Q: The target is a DUF302 domain-containing protein, and the binder is a nanobody.

Target sequence: MKVSLSTTREKTTLAPTQLLIFGNPKVGTPLMKCGRTVAIDLPQKLLVWQNSEGTTSVAYNDPVYLGKRHQLSQACNALLKKVAGVLEAIALDAIR

Starting nanobody: EVQLQASGGGFVQPGGSLRLSCAASGADIGQGVTGWFRQAPGKEREFVSAINTRGEVTHYYADSVKGRFTISRDNSKNTVYLQMNSLRAEDTATYYCAWLDRKGKFVFKAYWGQGTQVTVSS

A: All structures and binding effects here are predictions from modelled interfaces, not measurements.

Q: With residues numbered sequentially along each chain, what does K109N in the binder's CDR3 do?

A: Predicted binding is unchanged. Lys109 forms a salt bridge with target Glu53 and rests against target Thr55, whereas asparagine hydrogen-bonds to target Ser57. One polar contact seems to substitute for another, and the starting design remains the baseline.

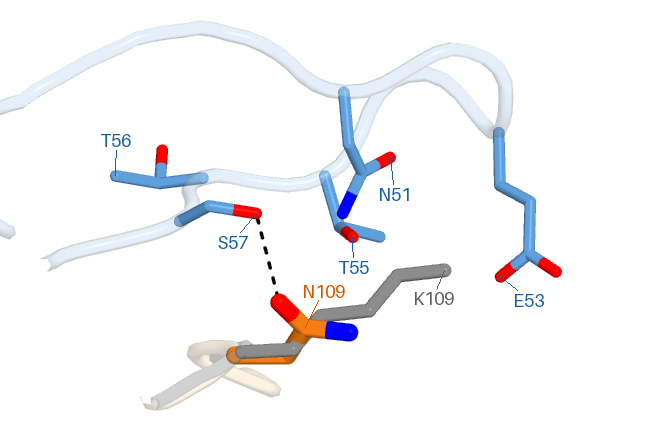
K109N near target Glu53, Thr55 and Ser57, with the old side chain gray, the new one orange and target residues blue. Each close-up shows one of several predicted models, with close polar atoms joined by dashes; only those that persist from model to model count as bonds in the text.

Q: What about F108V, next door?

A: It makes no real difference to predicted binding. Valine keeps the backbone hydrogen bond to target Val58 and the contact with target Tyr60, and also packs against Val58. Backbone pairing needs no aromatic ring, which may explain the tolerance.

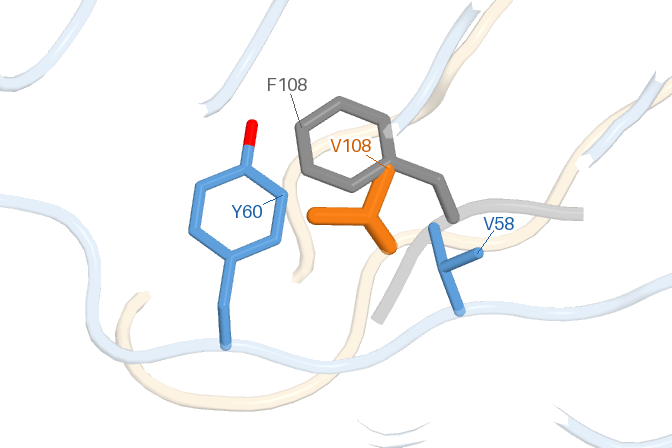
F108V with target Val58 and Tyr60.

Q: How does R54F in CDR2 fare?

A: Predicted binding stays about level. Arg54 pairs with target Asp62 and touches target Val64, while phenylalanine finds no steady partner. Binder Glu56 also loses its salt bridge to target Lys81, and binder Asn52 and Tyr60 lose contacts with target Glu88. The contacts don't explain why so much can go at no cost.

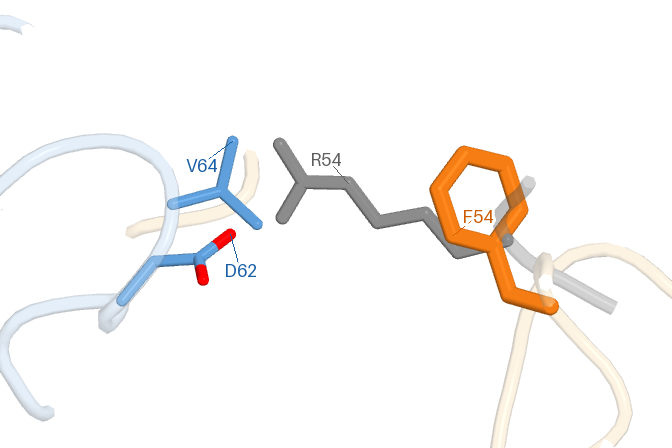
R54F with target Asp62 and Val64.

Q: And K105P in CDR3?

A: Predicted binding is essentially the same. Lys105 only grazes target Tyr60 and Asp62. Proline makes a backbone hydrogen bond with Asp62 and leans on target Tyr65, and binder Phe108 gains contact with target Val58. These additions bring no net benefit, so the baseline stands.

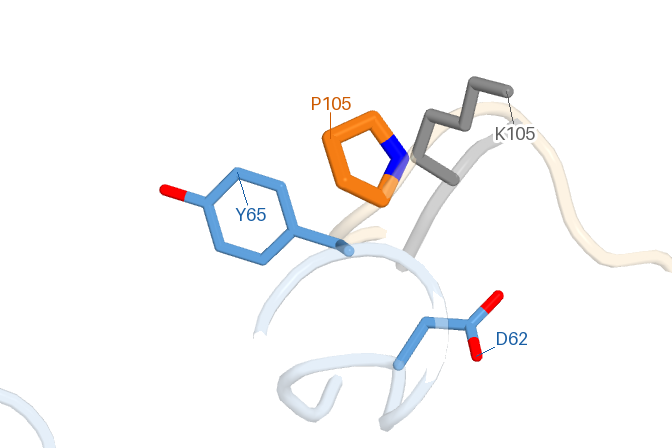
K105P with target Asp62 and Tyr65.

Q: What happens with F106I and A110I together?

A: This is a poorer predicted binder. In the baseline, Phe106 and Ala110 pair backbone to backbone with target Tyr60 and Thr56 respectively, and the alanine nestles against target Thr56 and Ile95. The variant cannot be placed reliably on the target. Isoleucine may crowd the alanine's space, but either substitution could be responsible.

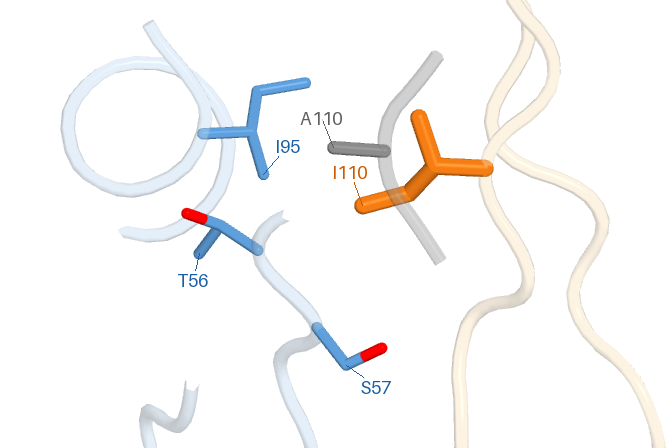
A110I with target Thr56, Ser57 and Ile95.

Q: What does L100R in CDR3 do?

A: Predicted binding is weaker. Leu100 lies against Ile95 on a target helix, and with arginine the binding arrangement becomes uncertain. A long, charged side chain plausibly fits badly on this hydrophobic surface.

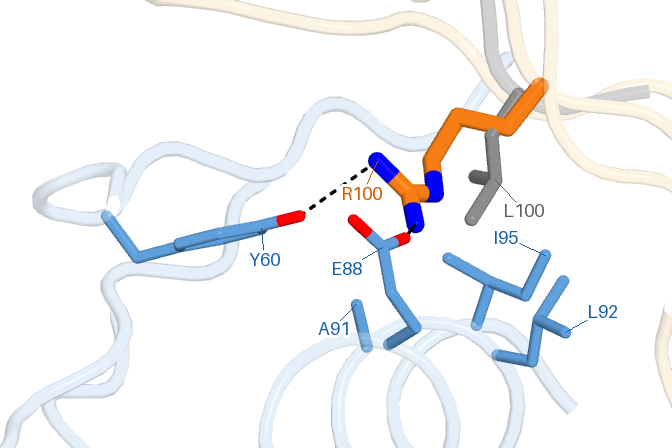
L100R with target Ala91, Leu92 and Ile95.

Q: How about L100D with K109E?

A: The pair leaves predicted binding unchanged. Asp100 gives up the contact with target Ile95, and Glu109 trades target Glu53 for hydrogen bonds to target Asn51 and Ser57. Binder Val33, Glu56 and Ala110 lose contacts too, but Phe108 now reaches target Val58, Leu92 and Ile95. Its ring may be covering the surface the leucine vacates.

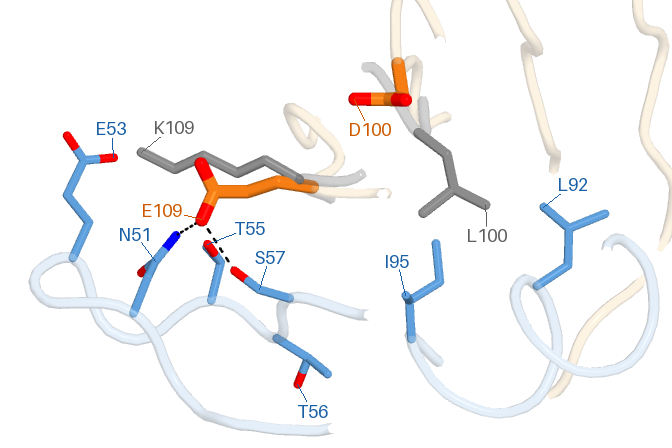
K109E and L100D with target Asn51, Glu53, Ser57, Leu92 and Ile95.

Q: Next is F106L with A110Q. What is the result?

A: Predicted binding is reduced. Leu106 loses the backbone bond to target Tyr60 and merely brushes it and Asn61. Gln110 still touches target Ile95 and hydrogen-bonds to the backbone of target Thr56, but the backbone-to-backbone pairing is gone. Binder Arg54 gains a salt bridge to target Glu88. Disrupted pairing along the target strand is a likely cause, though neither substitution can be singled out.

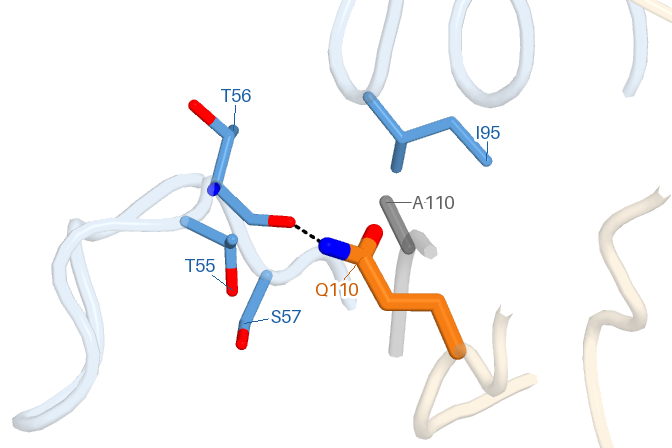
A110Q with target Thr56, Ser57 and Ile95.

Q: What does K109Y give?

A: It gives a poorer predicted binder. Tyrosine loses the lysine's contacts with target Glu53 and Thr55 and makes no lasting ones of its own. Binder Tyr60 also loses its hydrogen bond to target Glu88. Asparagine and glutamate find other polar partners here, which the bulky ring apparently cannot.

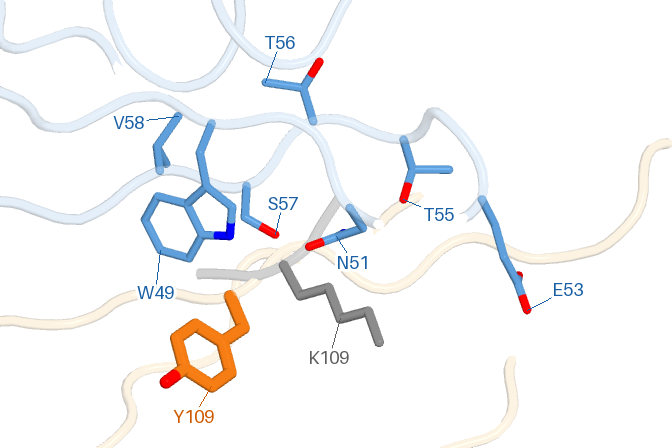
K109Y with target Asn51, Glu53, Thr55 and Ser57.

Q: And V107Y, also in CDR3?

A: Predicted binding holds steady. Val107 skims target Trp49, Val58 and Ala59, while tyrosine packs against target Trp49 and Ser57 and hydrogen-bonds to the serine. There seems to be room for a ring, but no reward for it.

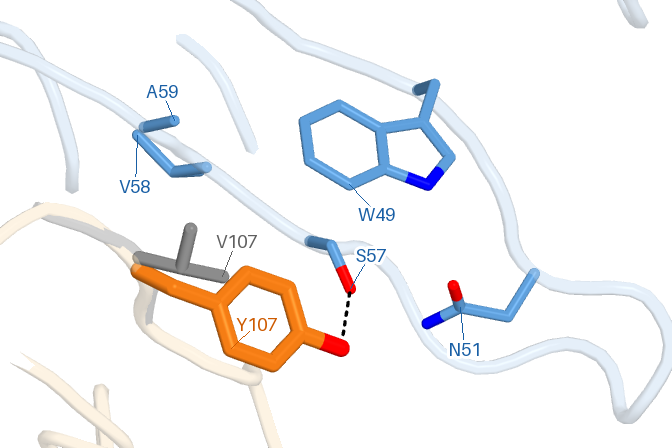
V107Y with target Trp49, Ser57, Val58 and Ala59.

Q: What comes of N52D in CDR2?

A: There is no appreciable change in predicted binding. Asn52 hydrogen-bonds to target Glu88, whereas aspartate puts a negative charge beside that acid. Binder Arg54 switches its salt bridge from target Asp62 to Glu88, perhaps offsetting the repulsion.

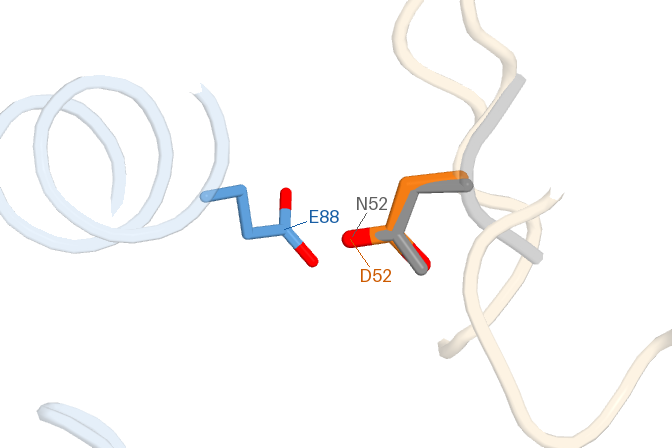
N52D with target Glu88.

Q: What about A110H alone?

A: Predicted binding is much weaker. The alanine's snug contact with target Thr56 and Ile95 gives way to a complex with no dependable arrangement. This single substitution suggests that the space between strand and helix is too tight for a large side chain, consistent with the isoleucine and glutamine variants.

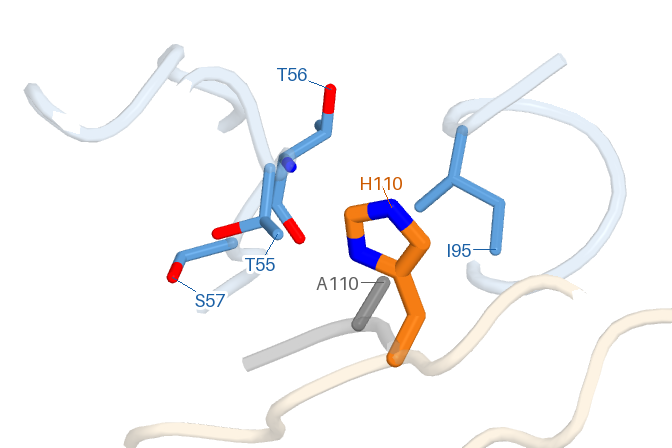
A110H with target Thr56, Ser57 and Ile95.

Q: How do G55D in CDR2 and F108Y in CDR3 fare together?

A: Predicted binding is improved, and this becomes the baseline. Binder position 55 has no steady target contact before or after. Tyr108 keeps the backbone bond to target Val58 and the packing on target Tyr60, and adds side-chain contact with Val58. Binder Arg54 gains a salt bridge to target Glu88. The added contacts may help, but the trial cannot divide the credit between the substitutions.

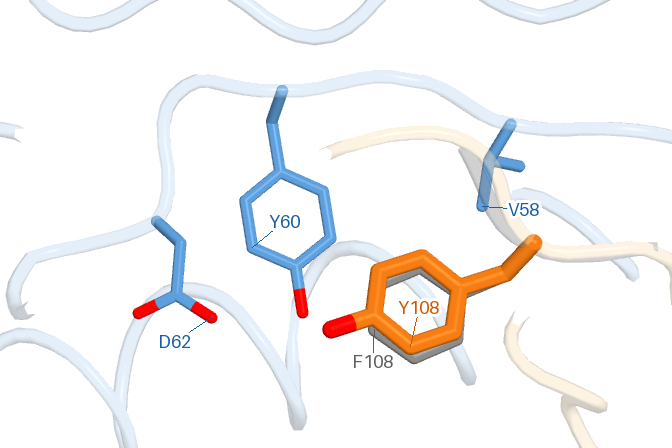
F108Y with target Val58, Tyr60 and Asp62.

Q: What do R54Y and L100Y do to that design?

A: They make it a poorer predicted binder. Tyr54 forfeits the salt bridges to target Asp62 and Glu88. Leu100 spans target Ala91, Leu92 and Ile95, but tyrosine reaches only Leu92, and binder Phe106 loses its backbone bond to target Tyr60. The earlier tolerance of R54F casts suspicion on position 100, without proving it.

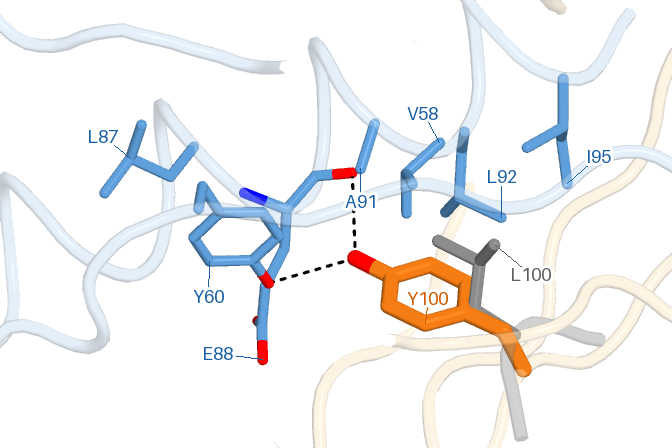
L100Y with target Ala91, Leu92 and Ile95.

Q: What is the effect of V33P in CDR1?

A: Predicted binding is stronger, so Pro33 is carried forward. Like valine, it sits against target Glu88 and Leu92. The gains are elsewhere: the backbone of binder Thr53 hydrogen-bonds to Glu88, and binder Tyr60 to the backbone of target Gly85 and Val86. Proline's rigidity may help seat the neighboring residues on the helix.

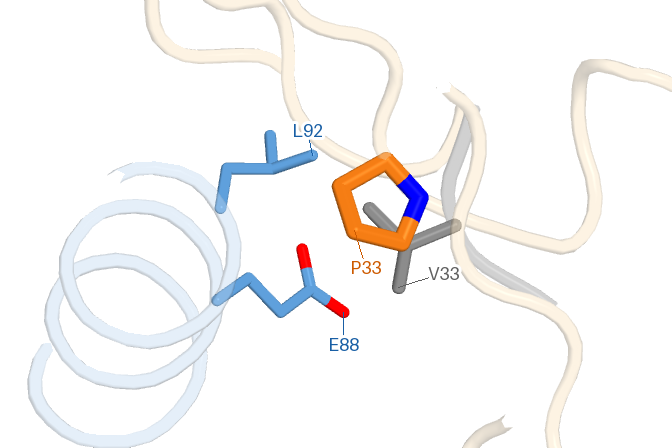
V33P with target Glu88 and Leu92.

Q: And T34S beside it?

A: Predicted binding is unchanged. Threonine and serine both make only glancing contact with target Leu92, so the missing methyl group probably matters little. The baseline keeps Thr34.

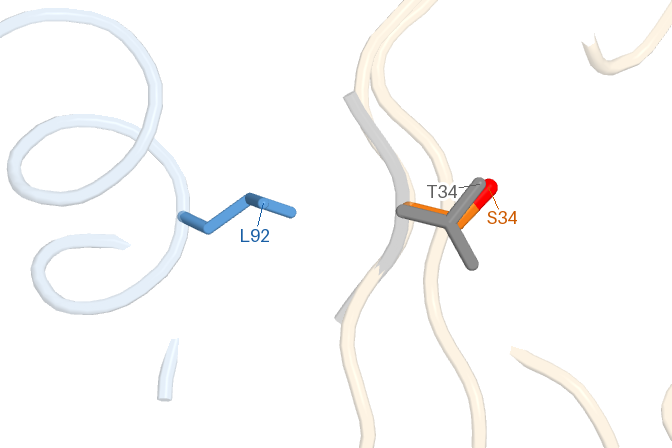
T34S with target Leu92.

Q: What does F106G in CDR3 do?

A: The result is a better predicted binder and the new baseline. Glycine retains the backbone bond to target Tyr60. Binder Lys105 now packs against target Asp62 and binder Tyr108 hydrogen-bonds to target Glu88, although Val107 loses contact with target Trp49. The ring is evidently dispensable, and glycine's flexibility may let the loop settle more favorably.

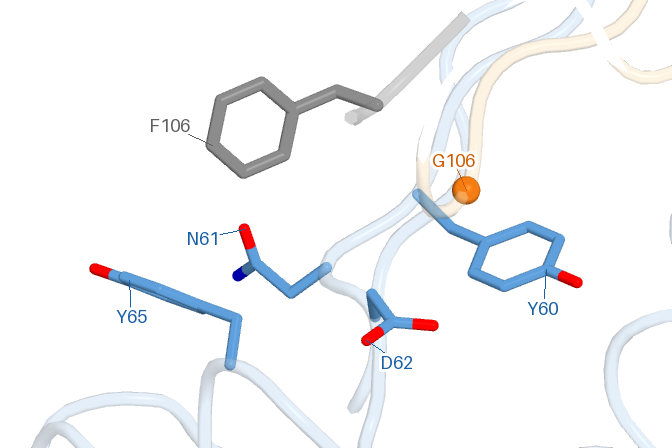
F106G with target Tyr60, Asn61, Asp62 and Tyr65.

Q: How about Y108F with K109R?

A: Predicted binding is about the same, and the baseline stays. Phe108 loses the hydroxyl's hydrogen bonds to target Tyr60 and Glu88 but keeps the packing and backbone pairing. Arg109 reproduces the lysine's contacts with target Glu53 and Thr55. The hydroxyl therefore looks inessential, unless arginine masks its loss.

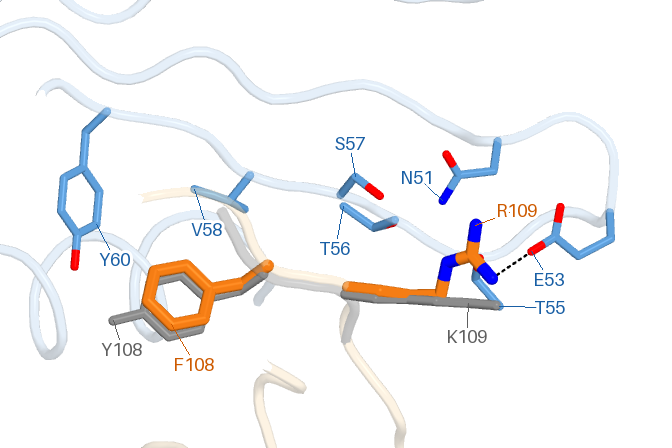
Y108F and K109R with target Glu53, Thr55, Val58 and Tyr60.

Q: What happens with L100Y and Y108W?

A: Predicted binding is greatly reduced. In the baseline, Leu100 covers target Ala91, Leu92 and Ile95, while Tyr108 engages target Val58, Tyr60 and Glu88. With both enlarged, no trustworthy placement emerges. Crowding between helix and strand is a plausible cause, though their separate effects are unknown.

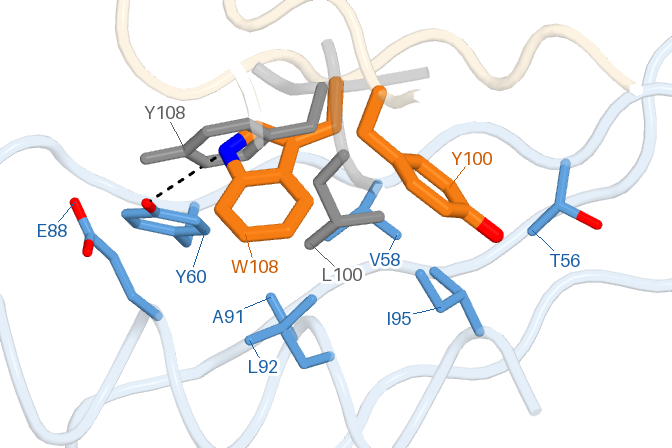
Y108W and L100Y with target Val58, Tyr60, Glu88, Leu92 and Ile95.

Q: Which design is best overall?

A: The one carrying V33P, G55D, F106G and F108Y. It is a far better predicted binder than the start, with a confidently modelled interface.

Final nanobody: EVQLQASGGGFVQPGGSLRLSCAASGADIGQGPTGWFRQAPGKEREFVSAINTRDEVTHYYADSVKGRFTISRDNSKNTVYLQMNSLRAEDTATYYCAWLDRKGKGVYKAYWGQGTQVTVSS

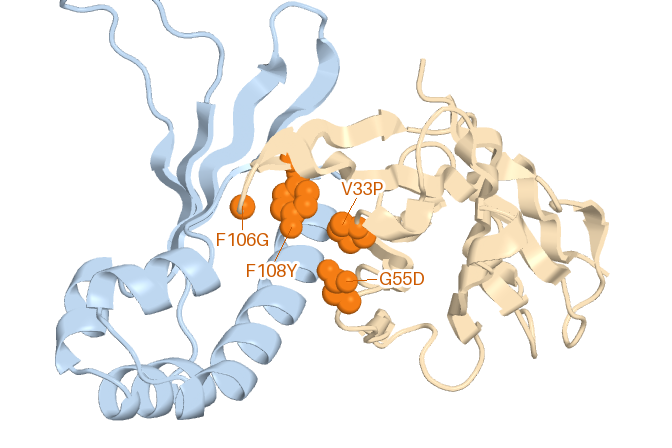
The whole final complex, with the target pale blue, the binder pale orange and side chains that differ from the start as orange spheres.

Q: What does this target want from a binder?

A: The predictions favor a CDR3 that runs along the target's strand, with binder positions 106, 108 and 110 pairing backbone to backbone with target Tyr60, Val58 and Thr56. Glycine is preferred at 106 and alanine at 110. Tyrosine or phenylalanine suits 108, while 109 accepts lysine, arginine or a smaller polar residue that reaches target Glu53 or Ser57.

On the helix, they favor hydrophobic cover for target Ala91, Leu92 and Ile95, supplied by binder Leu100 and Pro33 with framework Phe37 and Trp112. Polar partners complete that face: binder Asn52, Arg102 and Tyr108 meet target Glu88, and binder Tyr60 bonds to the backbone of target Gly85.

The predictions argue against bulk at 110, arginine at 100 and tyrosine at 109. Tyrosine at 100 and tryptophan at 108 are also suspect, though seen only in combinations. Extra contacts alone, as at 105 and 107, do not ensure stronger predicted binding.